# Side-chain swaps in a nanobody against glutaredoxin

The target is glutaredoxin from Gammaproteobacteria.

Target sequence: MKLALHYYAACPFCQMVLRRLPELNIDVELRDVLSQPTFAQEQRQATGRSTVPCLRMESDDGTVSWMYESMDILQHLQKLAS

Starting nanobody, numbered sequentially along the chain: QLQLVESGGGLVQPGGSLRLSCEASGFIGNVPLTGWYRQAPGKQRELVAFILTGGGIYYADSVKGRFTISRDNAKNTVYLQMNSLRPEDTAIYYCAKYPGRSVDVDDDDYIYWGKGTPVTVSS

Here is the predicted structure of the unmutated complex.
């Protein structure tokens, strides 16, 4: 499972997730969608939404899924880390 | 319509203190997140602190231990107590309220902003 978080630093909901990542001992790629607009383009094309935070999840077979909402993302990451 | 009024800014010497207030008015109910932002001349607006209705609090690293965010629900007011002020804290401080739980990067954000209150820290 490859994990990436779409975010930007001034987004308070993104900070809710970002502040907890160091505690989780889980490898999550950080994708700043303001500095790298192609990340937002992939998200928009796949889901129809441009909101952050957004978790991109790629399974071993290459299937990509997307999760929205800071609290749902955080709960999912905590589950993966336990 | 939600209206936000910041107050409490001013001129202060380094090491001094100021208390900013963000008073909300209008028939809006509770908004889950209130944040304080600041913008210095020639710089991007940055997130300083936020507080959730449920009580969760965040501070930017640059202000941890010096600034305290708090809320008085009876007055619909969020405060930012700023202690040990430094010249680099000089900025216009903005209150923002987020009615949703995410931010749309491509379209108009539905973030409610105050007009700003200037803070100058200078000897």

All structures and effects on binding described here are computed, not measured.

## Mutant 1: Y98L

For the Y98L mutant, we'd expect weaker binding than for the starting design, which remains the running best. In the binder's CDR3 loop, Tyr98 rests against target Pro12 and Phe13. Leucine may be a poor substitute for its broad ring, but the mutant cannot be placed reliably on the target.

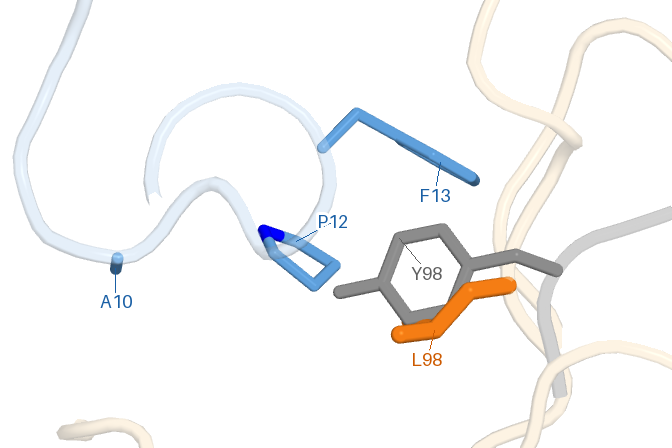
Y98L laid onto the earlier design's pose, with the old side chain gray, the new one orange, and target Ala10, Pro12 and Phe13 blue. In every panel, a dashed line is a polar contact in that particular model; a bond that most other predictions lack is treated as absent in the text.

## Mutant 2: S102G

The S102G mutant is predicted to gain affinity and becomes the running best. CDR3 Ser102 only grazes target Phe13, Thr51, Val52 and Glu69, and glycine grazes all but Glu69. Nearby, binder Arg101 gains a salt bridge to target Glu69, and binder Asp104 trades packing on target Thr51 for a hydrogen bond to Ser50. Binder Leu47 stops packing against target Ala10. Glycine's small size and flexibility may let the loop settle more favorably.

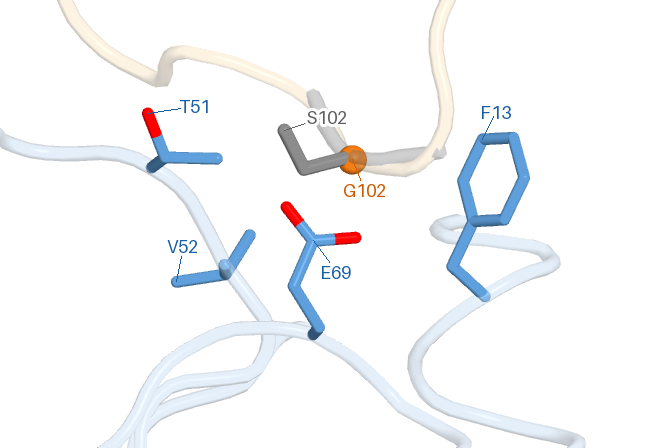
S102G beside target Phe13, Thr51, Val52 and Glu69.

## Mutant 3: V105I

With V105I, predicted affinity improves over the running best, and the swap is carried forward. CDR3 Val105 lies against target Tyr8, Ser50 and Val52. Isoleucine exchanges the Val52 contact for target Val33 and Leu34 while keeping the backbone hydrogen bond to Ser50. Its extra carbon probably fills this largely hydrophobic site better.

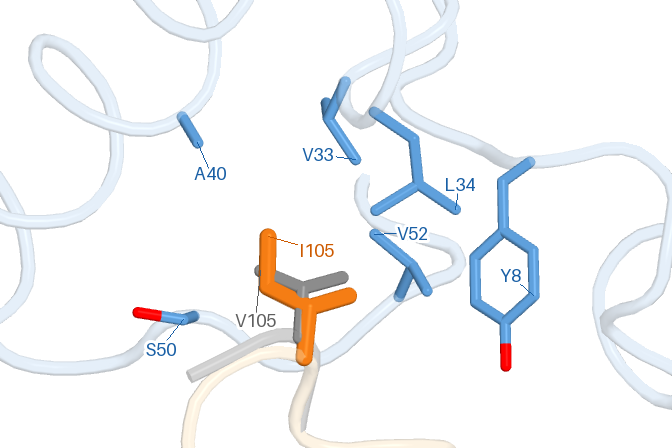
V105I among target Tyr8, Val33, Leu34, Ser50 and Val52.

## Mutant 4: Y98R

Y98R pushes predicted binding sharply downward. No dependable bound structure emerges to compare with tyrosine's packing on target Pro12 and Phe13. A flexible, charged side chain is plausibly a poor partner for these nonpolar rings.

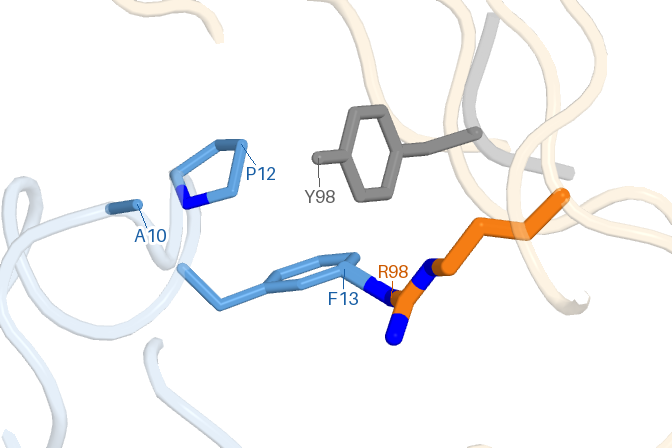
Y98R near target Ala10, Pro12 and Phe13.

## Mutant 5: V103I

Following V103I, the complex is predicted to be less stable. At this CDR3 position, both residues touch target Tyr8, Cys11 and Phe13 and form a backbone hydrogen bond with Val52. The unchanged contacts do not explain the loss, though the larger side chain may crowd the site.

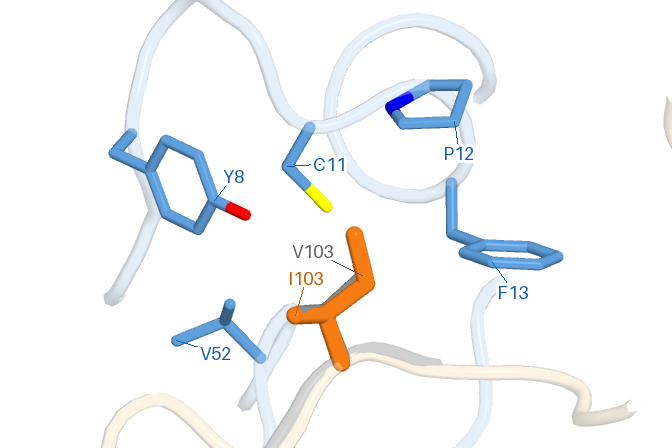
V103I with target Tyr8, Cys11, Phe13 and Val52.

## Mutant 6: Y98I

Relative to the running best, Y98I is expected to make the nanobody a much poorer binder. Isoleucine still meets target Pro12 and Phe13, so the contacts alone do not account for the drop. A branched side chain may fit them less well than a flat ring.

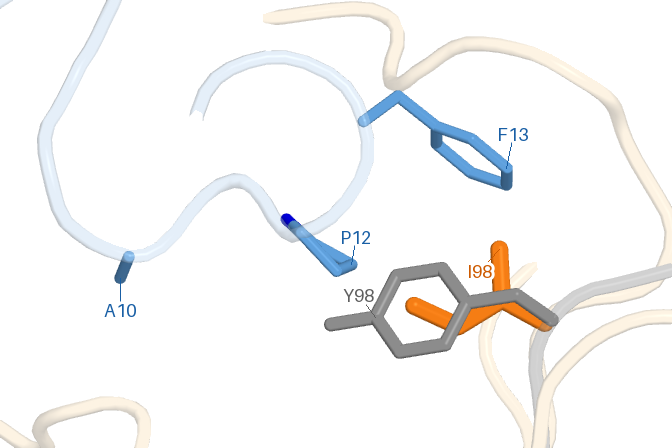
Y98I beside target Ala10, Pro12 and Phe13.

## Mutant 7: G102M

For G102M, we'd expect binding to be weaker than the running best's. Where glycine made only glancing contact, methionine packs against target Arg49, Thr51, Tyr68 and Glu69, and binder Asp104 regains its Thr51 packing. However, binder Arg101 loses its salt bridge to target Glu69, and binder Ile105 loses target Leu34. Since glycine also outranks serine, a side chain here may cost the loop more than its contacts repay.

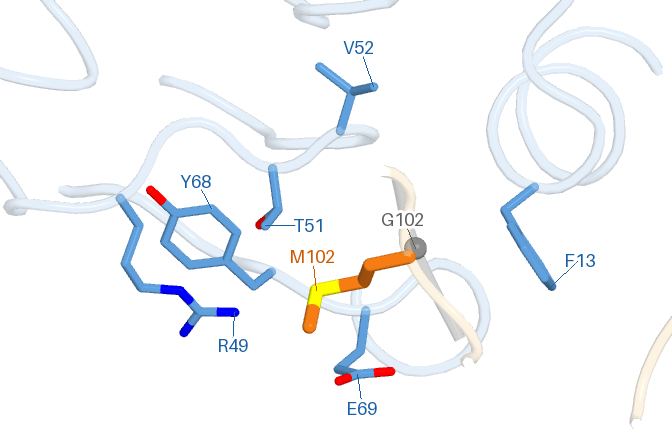
G102M among target Arg49, Thr51, Tyr68 and Glu69.

## Mutant 8: F50S

The F50S mutant is predicted to lose affinity. In the binder's CDR2, Phe50 covers Pro12 and Met16 on a target helix, whereas serine scarcely reaches Pro12. Binder Arg101 also loses its salt bridge. A small polar residue probably leaves this hydrophobic patch poorly covered.

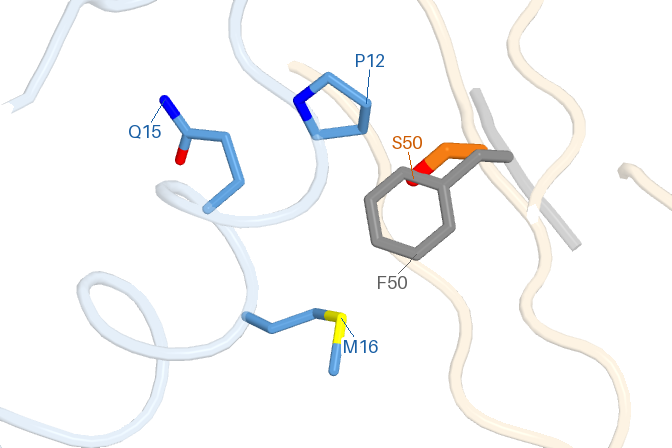
F50S facing target Pro12, Gln15 and Met16.

## Mutant 9: Y98N

With Y98N, computed affinity is greatly diminished versus the running best. The mutant's position on the target is uncertain, so its contacts are unknown. Short, polar asparagine presumably cannot replace the surface that tyrosine lays over target Pro12 and Phe13.

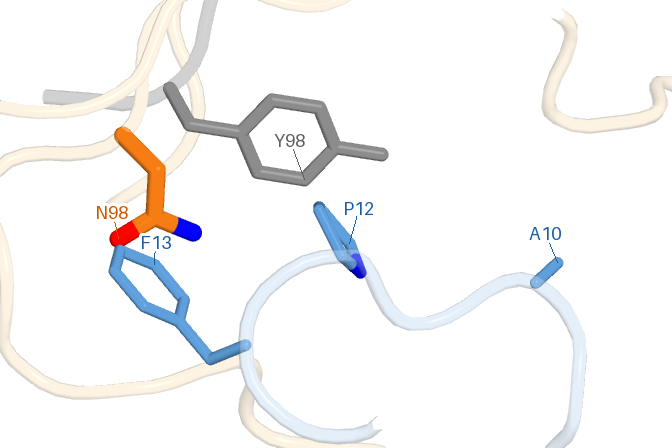
Y98N with target Ala10, Pro12 and Phe13.

## Mutant 10: D104Y

D104Y drives predicted binding far downward. CDR3 Asp104 sits lightly against target Ser50 and Thr51, and tyrosine packs more fully on Thr51. Its neighbors lose contacts, however: binder Ile105 leaves target Tyr8 and Leu34, and binder Asp106 loses its hydrogen bond to target Ser50. The bulky ring may displace this stretch of the loop.

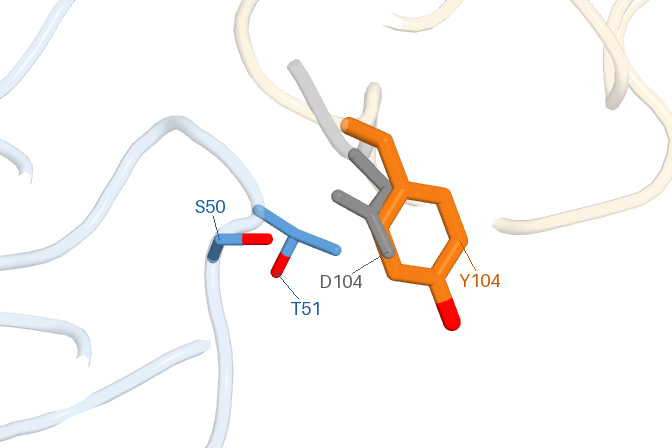
D104Y beside target Ser50 and Thr51.

## Mutant 11: L33V

Following L33V, the modelled complex is less stable. Leu33 in the binder's CDR1 touches target Pro12 and Phe13, as does valine. Meanwhile, binder Leu47 loses target Pro12, and binder Phe50 picks up target Gln15. The shorter side chain may shift how the surrounding residues sit on the helix.

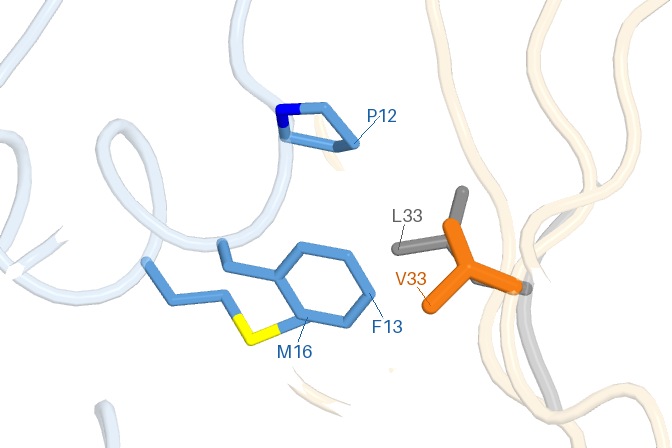
L33V near target Pro12, Phe13 and Met16.

## Mutant 12: L33P

Relative to the running best, L33P gives a far poorer predicted binder. Leucine's packing on target Pro12 and Phe13 gives way to an arrangement too uncertain to interpret. Proline lacks leucine's reach and restricts the backbone, which may distort CDR1.

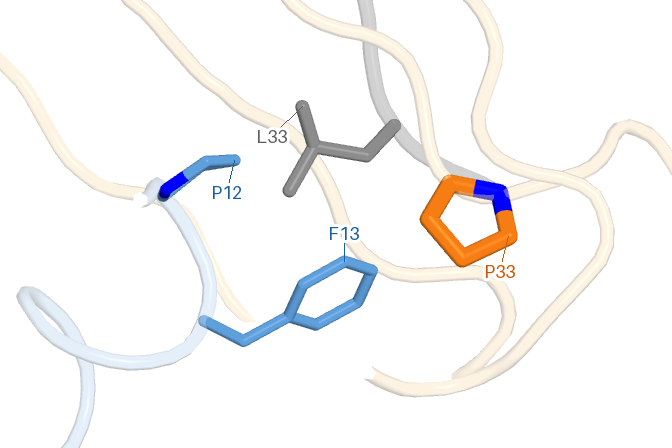
L33P beside target Pro12 and Phe13.

## Mutant 13: I105F

For I105F, we'd expect weaker binding than the running best's. Phenylalanine keeps the backbone hydrogen bond to target Ser50, loses Leu34, and adds Ala40, Gln43 and Val52. Binder Asp104 also gains packing on target Ser50. More contacts need not mean a better fit, and the ring may be too large for this site.

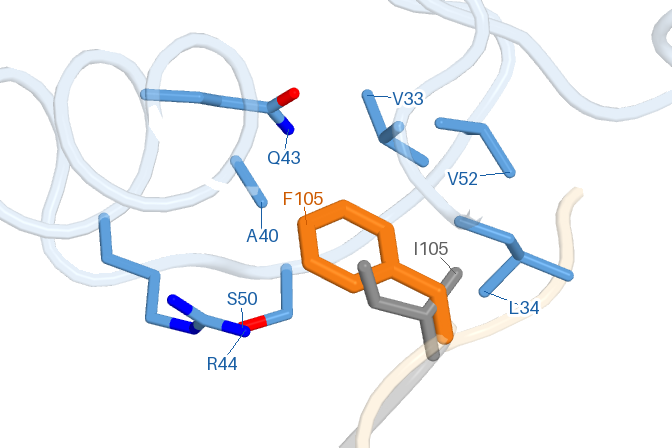
I105F among target Val33, Leu34, Ala40, Gln43, Ser50 and Val52.

## Mutant 14: I105T

The I105T mutant is predicted to lose much of its affinity. Threonine keeps the backbone pairing with target Ser50, adds another hydrogen bond to that backbone and touches Val52, but gives up Val33 and Leu34. The polar bond apparently cannot make up for the lost hydrophobic packing.

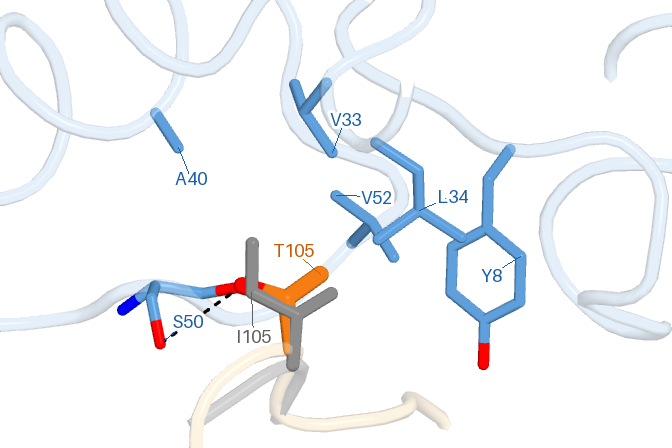
I105T with target Tyr8, Val33, Leu34, Ser50 and Val52.

## Mutant 15: D104A

With D104A, expected affinity falls far below the running best's. Aspartate's light contact with target Ser50 and Thr51 hardly explains this, and the alanine mutant yields no trustworthy complex. Because larger and smaller replacements both fare badly, aspartate's charge or hydrogen bonding may help organize the loop.

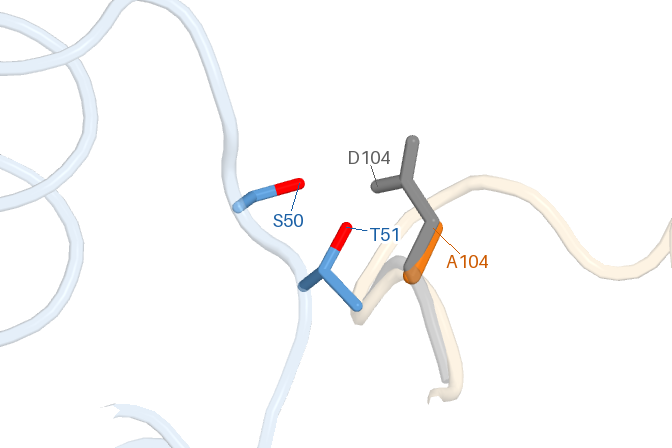
D104A near target Ser50 and Thr51.

## Mutant 16: D106A

D106A pushes computed binding steeply downward. CDR3 Asp106 forms a salt bridge with target Arg44 and a hydrogen bond to Ser50, while alanine merely brushes Ser50. Losing the carboxylate, and both interactions with it, is the likely cause.

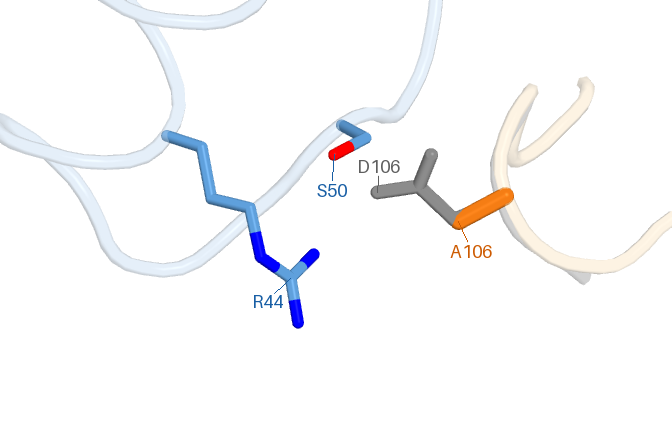
D106A facing target Arg44 and Ser50.

## Mutant 17: G100R

Following G100R, the complex is predicted to be more stable, and the swap is kept. Like glycine, arginine at this CDR3 position only skims target Phe13. Binder Arg101 now packs on that ring and gives up its salt bridge to target Glu69, while binder Val103 and Ile105 lose target Phe13 and Leu34, respectively. The benefit may come from a rearranged loop, but these mixed changes do not clearly explain it.

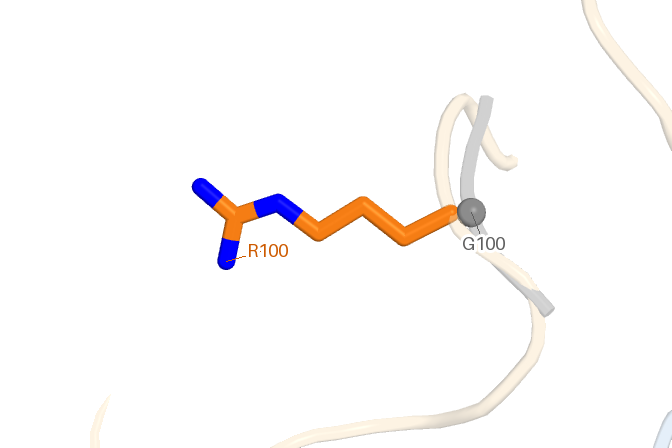
G100R, with no target residue close enough to be drawn.

## The design with G100R, S102G and V105I

The overall best carries these three CDR3 swaps. It has a confidently modelled interface and is predicted to bind far better than the starting design.

Final sequence: QLQLVESGGGLVQPGGSLRLSCEASGFIGNVPLTGWYRQAPGKQRELVAFILTGGGIYYADSVKGRFTISRDNAKNTVYLQMNSLRPEDTAIYYCAKYPRRGVDIDDDDYIYWGKGTPVTVSS

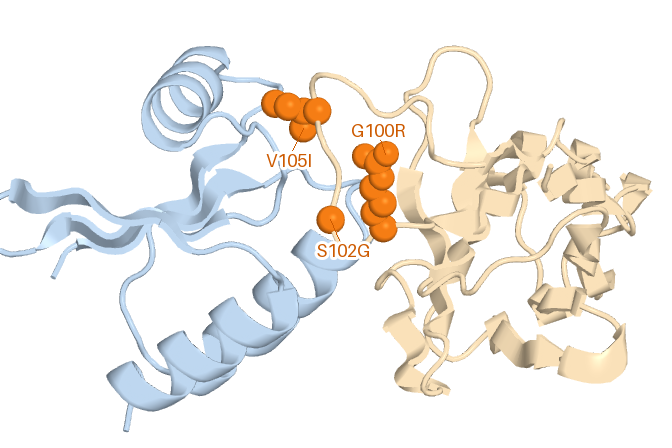
The whole final complex, with the target pale blue, the binder pale orange, and the swaps G100R, S102G and V105I as orange spheres.

## What this target wants from a binder

The predictions favor broad hydrophobic cover for the target helix bearing Pro12, Phe13 and Met16. On the binder, that means leucine at 33 and aromatic rings at 50 and 98. Binder Tyr37, Leu47, Leu52, Ile57 and Tyr58 add contacts on and around this helix, though no swap tests them.

Along CDR3, binder Val103 and Ile105 form backbone hydrogen bonds with target Val52 and Ser50, respectively. Both positions favor closely sized aliphatic side chains: valine over isoleucine at 103, and isoleucine over valine or phenylalanine at 105. Aspartate is favored at 106, opposite target Arg44, and at 104, beside target Ser50. Binder Gly102 and Arg100 seem to help indirectly, through the loop.

The predictions argue against removing the binder's rings at 50 and 98, replacing either aspartate, putting valine or proline at 33, making 105 polar, or adding bulk at 102 to 104, even where the swap creates new contacts.